The target is a hemerythrin HHE cation binding domain-containing protein from the Telluria group.

Target sequence: MSTIGNYLEQDHHSCDARYDKAEALVNQGDWDGAGAEFAIFRRQLEGHLAMEEQVMFPALEQAMGSANGPTAVMRSEHSHMRAILQDMHVAISQLEQDDFFDHADTLRMLMRQHNLKEEGILYPMADRLLEQAQAAAVLTAMAEMAKSSHHGAPAEHTQLEGVAS

Starting minibinder: SKTLRIVRLKIFLVFQGFLFVKEMKKAGVSKEDYEHAKKFGKKVLEKNRKYLEKLVKEAGFKPEDVKALKEFERLIKQ

Predicted starting complex, target first:
């Protein structure tokens, strides 16, 4: 059974890998590829942030007894990330390689410190402070969100598969 | 300039570390978790000390930034 920390840390690695692909395409000047890959990265990262903001952080906040503690810093950093992602999107749409990499430096440094606080401190706290049933419920809810957020990619209509008949 | 932007970003990261430590203390987390947060903050500060010194020499700090950094150093040494 995965822990909250293992689940979300693996998602960090998946997001990093997706970002690396997008960055490489910008470096090569493949702007159509960069745009497509960055959009996938952005959707994947947004899904990660949403799992934290809507499921994990609230559970941790309740266990700590404080809504304005360290998770407030993390939520603020999420907002900064979203702003940087928008700037990077604009840079790609305008074929501005130098602007993209300036923003990418900012994003990379912010995400590294952000992820270190989570992986080294907050995720272990969540795994210690939440009882086994609570942690299992958190994992289940995040997994259900992850399935739903993957339908933010090119839609094949996520409703019932239509019978070809 | 690009160099000054990088220095300002590094200082921003130091202050985010400081704020995280302050919020951990305010939230009343366990001593072990608080000590962990302080170790993180100390590492971020130490990693970026050369940028702080460079900023002081080349761009100057605002008085409130100097005060915040001194408070941060005092906090992580407790």
């Amino acid at each position: 059974m995965s822990t909250i920390g293992n689940y979300l840390e693996q998602d960090h690695h998946s997001c990093d890998a997706r970002y690396d692909k997008a960055e490489a395409l910008v470096n090569q000047g493949d702007w159509d590829g960069a745009g497509a890959e960055f959009a996938i990265f952005r959707r994947q990262l947004e899904g990660h942030l949403a799992m934290e903001e809507q499921v994990m952080f609230p559970a941790l906040e309740q266990a700590m007894g404080s809504a304005n503690g360290p998770t407030a810093v993390m939520r603020s950093e999420h907002s900064h990330m979203r702003a940087i992602l928008q700037d990077m999107h604009v840079a790609i749409s305008q074929l501005e390689q130098d602007d993209f990499f300036d923003h990418a430096d900012t994003l990379r440094m912010l995400m590294r410190q952000h992820n270190l606080k989570e992986e080294g401190i907050l995720y272990p706290m969540a795994d210690r402070l939440l009882e086994q049933a609570q942690a299992a419920a958190v994992l289940t809810a995040m997994a259900e969100m992850a399935k739903s957020s993957h339908h933010g990619a090119p839609a094949e209509h996520t409703q019932l598969e239509g019978v070809a008949s | 300039s690009k160099t000054l932007r990088i220095v300002r970003l590094k200082i921003f990261l130091v202050f985010q570390g400081f704020l995280f430590v302050k919020e951990m203390k305010k939230a009343g987390v366990s001593k072990e978790d608080y000590e962990h947060a302080k170790k993180f903050g100390k590492k971020v500060l130490e990693k970026n000390r050369k940028y702080l010194e460079k900023l002081v020499k080349e761009a100057g700090f605002k008085p409130e930034d100097v005060k915040a950094l001194k408070e941060f150093e005092r906090l992580i040494k407790q």

All the structures and binding outcomes here are predictions from modelled complexes, and none has been measured.

## Mutant 1: G17W and N48D

With G17W and N48D installed, the design is predicted to bind better than the starting sequence. G17 has no lasting contact, whereas W17 lies against target K117 and I121 and hydrogen bonds to Q113. Binder D48 only grazes that same glutamine. Filling unused space with an indole ring is the likelier benefit, though the replacements aren't tested separately. Both carry forward, and this mutant becomes the template.

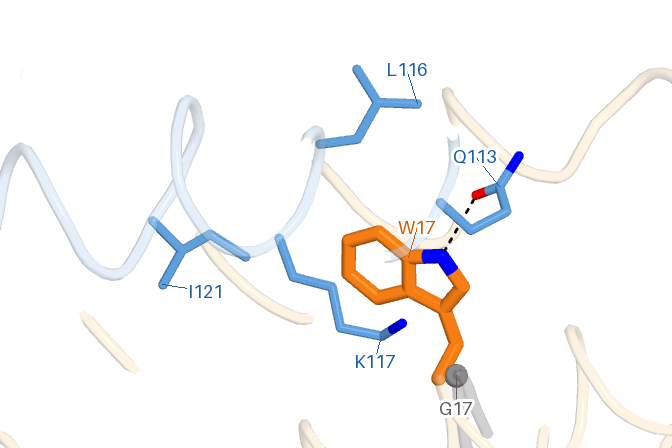
G17W with target Q113, L116, K117 and I121, showing the old side chain in gray, the new one in orange and target residues in blue. Each close-up shows one of several predicted models, with close polar atoms joined by dashes; only those that persist from model to model count as bonds in the text.

## Mutant 2: E23S and A37Q

Against the target, the E23S/A37Q variant is predicted to perform far worse than the template. S23 keeps the glutamate's contacts with target G69 and P70 but no longer reaches V73. On the binder's second helix, Q37 presses against target I121, which alanine only brushed. More contact needn't help: a larger polar group may fit poorly beside a hydrophobic side chain. The template stays.

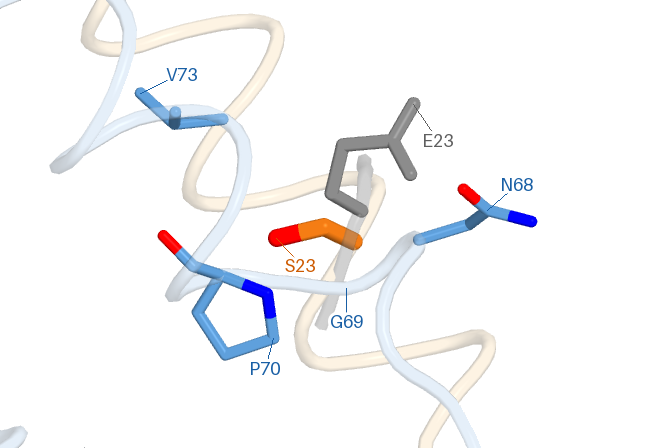
E23S with target N68, G69, P70 and V73.

## Mutant 3: E23V and F40L

When you put E23V and F40L into the binder, predicted affinity falls, so neither is kept. Like serine, V23 loses target V73. Binder F40 covers target L116, G120 and I121, but L40 gives up L116, as does binder V44. Thinner coverage of this nonpolar patch could explain the drop.

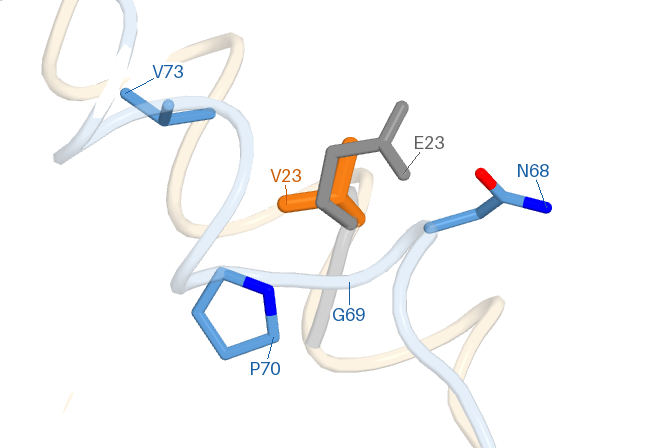
E23V beside target N68, G69, P70 and V73.

## Mutant 4: L13Y and W17Q

For L13Y with W17Q, computed binding goes down. Binder L13 sits against target M109, L110 and Q113, while the bulkier tyrosine keeps L110 and otherwise shifts to H80 and T106. Binder Q17 still hydrogen bonds to target Q113 but loses I121. That suggests the tryptophan offers useful packing beyond its hydrogen bond, although the tyrosine may share the blame. The template keeps L13 and W17.

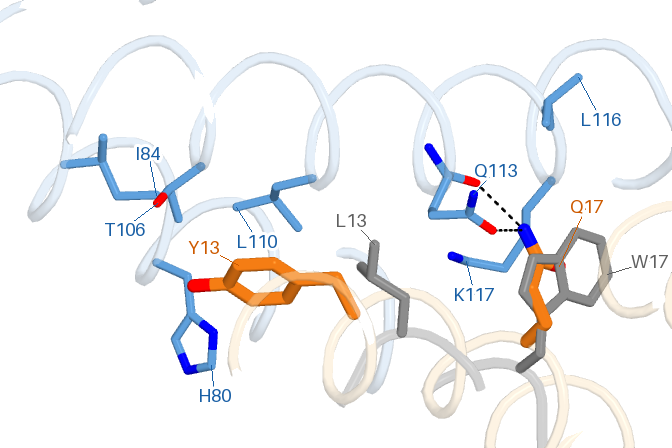
L13Y and W17Q with target residues including H80, T106, L110, Q113 and K117.

## Mutant 5: L19Q and D48S

If we introduce L19Q and D48S, we see looser binding in the model. Q19 makes fuller contact with target V73 than leucine does, and S48 skims target Q113 much as aspartate does. Neither local change explains the result well. The cost may lie along the first helix, where binder R5, L9 and L13 lose links to target D102, M109 and Q113, respectively, even as new salt bridges form nearby. The pair is dropped.

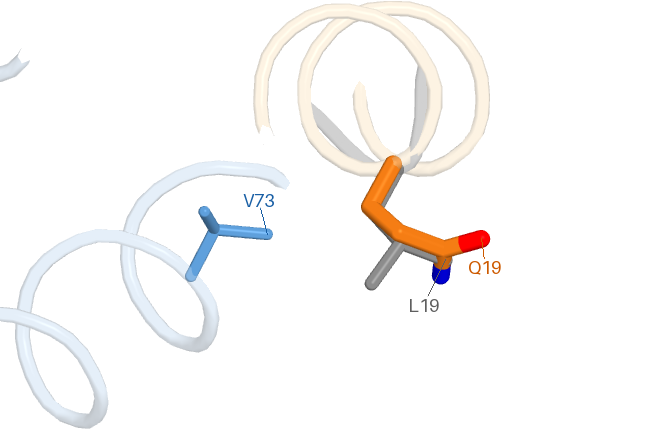
L19Q next to target V73.

## Mutant 6: F20Y and A37D

Consider F20Y with A37D: relative to the template, predicted affinity is sharply lowered. Binder F20 normally nestles among target P70, V73, M74, K117, I121 and L122, with binder A37 just reaching I121. The mutant can't be placed reliably on the target, so its contacts are unknown. Burying either a hydroxyl or a carboxylate in largely nonpolar surroundings could be costly, but that is only a chemical inference. Neither replacement is kept.

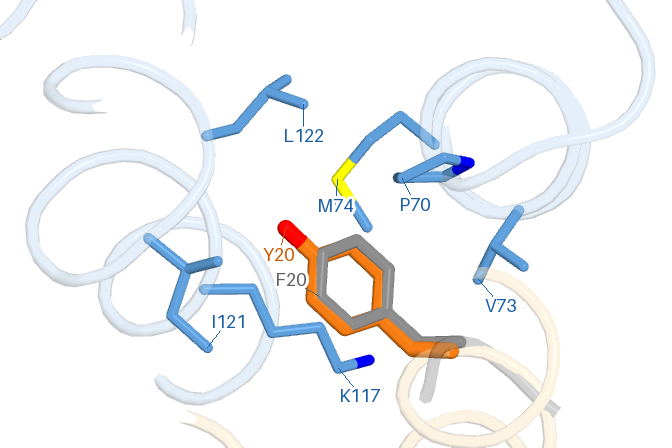
F20Y with target P70, V73, M74, K117, I121 and L122.

## Mutant 7: L19Y and A27M

With L19Y and A27M in place, the design is expected to be a poorer binder. Y19 remains at the fringe of target V73, like the leucine. M27 turns alanine's glancing contacts with target M64, S66, G69 and P70 into proper packing, while binder V29 loses target M125. One contact may come at another's expense, but the cause isn't clear. The template is unchanged.

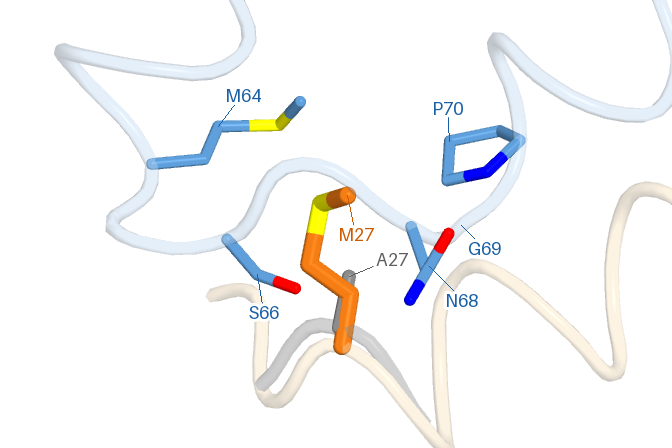
A27M with target M64, S66, N68, G69 and P70.

## Mutant 8: L13I and F40L

The L13I/F40L variant performs worse than the template in the prediction and is set aside. I13 retains leucine's contacts with target M109, L110 and Q113. L40 holds only target I121, losing L116 and G120, and binder Q16 loses its hydrogen bond to target E77. F40L has now fared poorly with different partners, which points toward the missing ring.

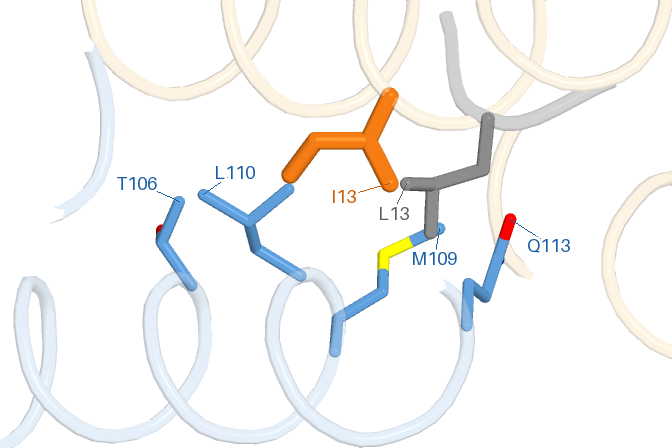
L13I among target T106, M109, L110 and Q113.

## Mutant 9: R5H and F40I

Put R5H and F40I into the binder and modelled affinity falls. H5 trades arginine's salt bridge to target D102 for a hydrogen bond to T106. I40 reaches the same target residues as phenylalanine, though a branched side chain may fit them differently. Binder K47 also ends up near target R112, pairing like charges. Either electrostatics or shape could be responsible, and the template keeps R5 and F40.

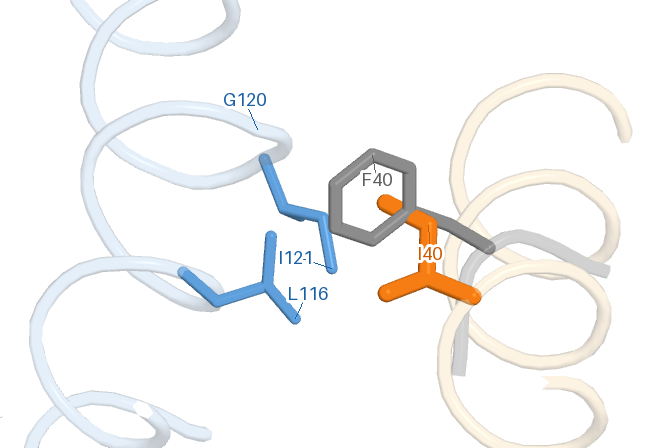
F40I with target L116, G120 and I121.

## Mutant 10: K10H and K47E

With K10H and K47E, predicted binding goes up. H10 rests on target M109 just as lysine does. K47 has no consistent contact in the template, while E47 lightly touches target R112, and the neighboring binder D48 gains a salt bridge to that arginine. Making this stretch more acidic plausibly suits the target's positive charge, although a contribution from H10 can't be excluded. Both replacements join the template.

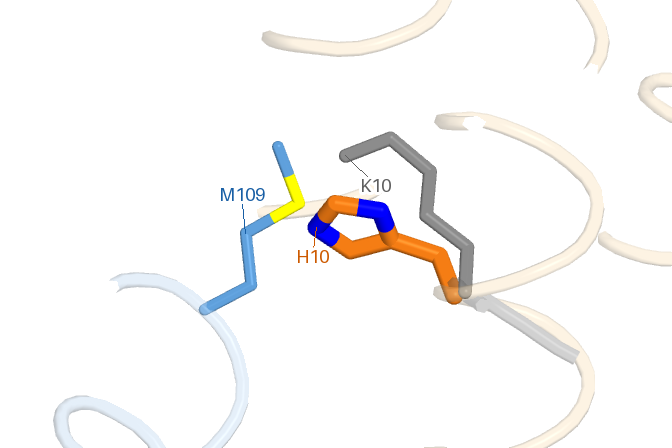
K10H beside target M109.

## Mutant 11: F20V and A37L

If we introduce F20V and A37L, we should expect much looser binding than with the new template. V20 keeps target V73 and K117 but loses the ring's contacts with P70, M74, I121 and L122, probably leaving a cavity. L37 touches target I121, as A37 now does, while binder W17 loses it. Every mutant that enlarges A37 has suffered badly, so crowding is also plausible, though each carries a second replacement. The pair is discarded.

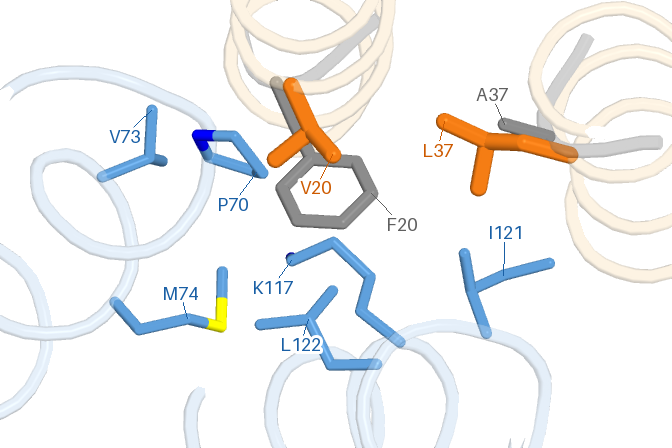
F20V and A37L with target P70, V73, M74, K117, I121 and L122.

## Mutant 12: L19R and E47L

Consider L19R with E47L: predicted affinity is about level with the template, which stays. R19 lies against target V73 as leucine does, presumably using its aliphatic stem. L47 gives up glutamate's faint contact with target R112. This hints that any benefit at binder position 47 comes more from removing lysine than from adding an acid.

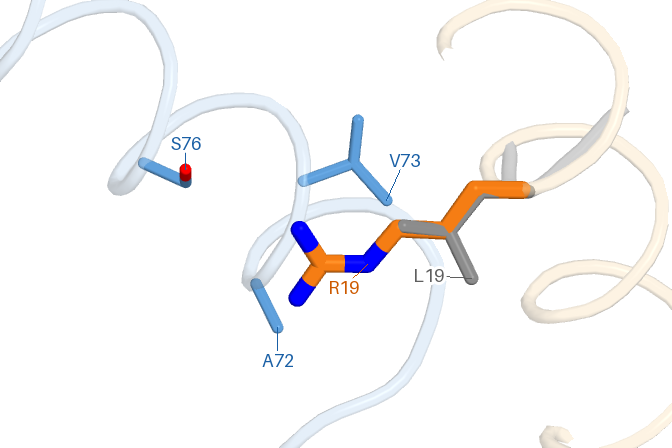
L19R with target A72, V73 and S76.

## Mutant 13: E23L and A27S

With E23L and A27S installed, the design is computed to be a roughly equivalent binder, and the template stands. S27 skims the same target residues as alanine. L23 keeps target G69 and P70 but loses V73, just as serine and valine do. That loss alone is therefore unlikely to explain mutants 2 and 3, which puts more suspicion on A37Q and F40L.

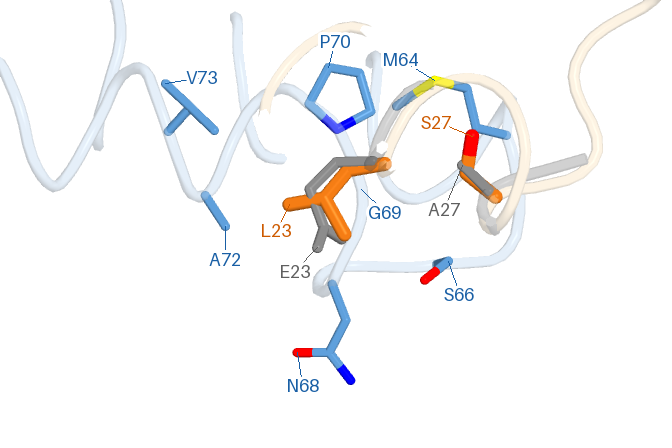
E23L and A27S with target residues including M64, S66, G69, P70 and V73.

## Mutant 14: L13I and A27H

Against the target, the L13I/A27H variant is predicted to perform on par with the template. I13 holds target M109 and Q113 but loses L110. H27 reaches further than alanine, lying along the target loop at S66, N68 and G69 and hydrogen bonding to S66. The replacements may each be neutral or may cancel out, and neither is adopted.

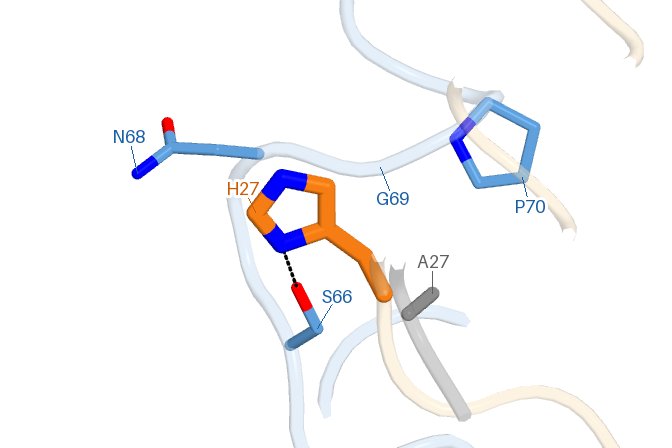
A27H beside target S66, N68, G69 and P70.

## Mutant 15: F20W and D33E

When you put F20W and D33E into the binder, expected affinity falls. E33 preserves aspartate's packing with target M125 and its salt bridge to R128. W20 keeps all of phenylalanine's partners and adds a hydrogen bond to the backbone of target P70. However, binder W17 loses its hydrogen bond to target Q113, and both W17 and binder M24 lose target I121. The larger ring may be displacing its neighbors. The template is retained.

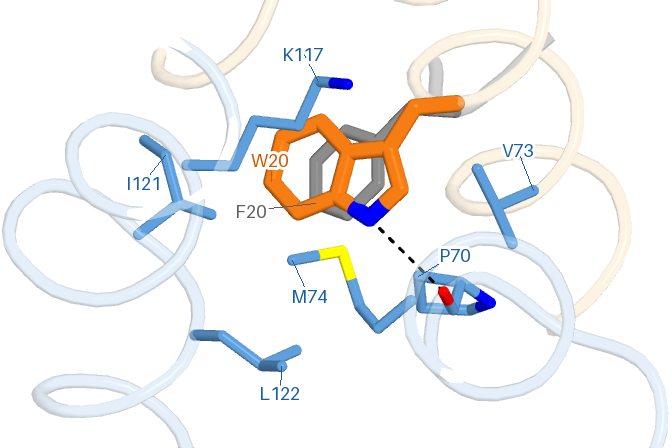
F20W among target P70, V73, M74, K117, I121 and L122.

## What this target wants

The best design is mutant 10, carrying K10H, G17W, K47E and N48D, and it is predicted to bind far better than the starting sequence, with a confidently modelled interface.

Final sequence: SKTLRIVRLHIFLVFQWFLFVKEMKKAGVSKEDYEHAKKFGKKVLEEDRKYLEKLVKEAGFKPEDVKALKEFERLIKQ

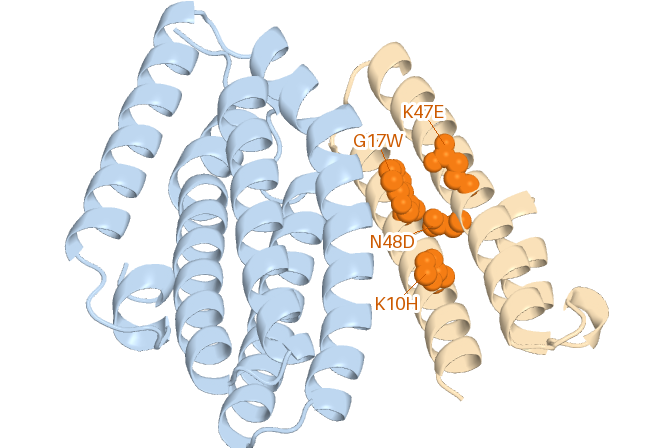
The final complex, with the target in pale blue, the binder in pale orange and side chains that differ from the start as orange spheres.

The predictions favor an aromatic cluster around target I121, with the caveat that every replacement is tested in a pair. On the binder, that means tryptophan at 17 for packing and a hydrogen bond, and phenylalanine at both 20 and 40. A small alanine at 37 and an aliphatic residue at 13 complete the core.

Around it, the favored design matches charges: binder K2 and R5 face the acidic patch at target D102 and D105, binder D33 pairs with target R128, and binder D48 with target R112. Binder positions 19, 23 and 27 tolerate some replacements, but extra contact there brings no evident gain. The models argue against enlarging binder A37, resizing F20, removing the ring at 17 or 40, or leaving a positive charge at 47.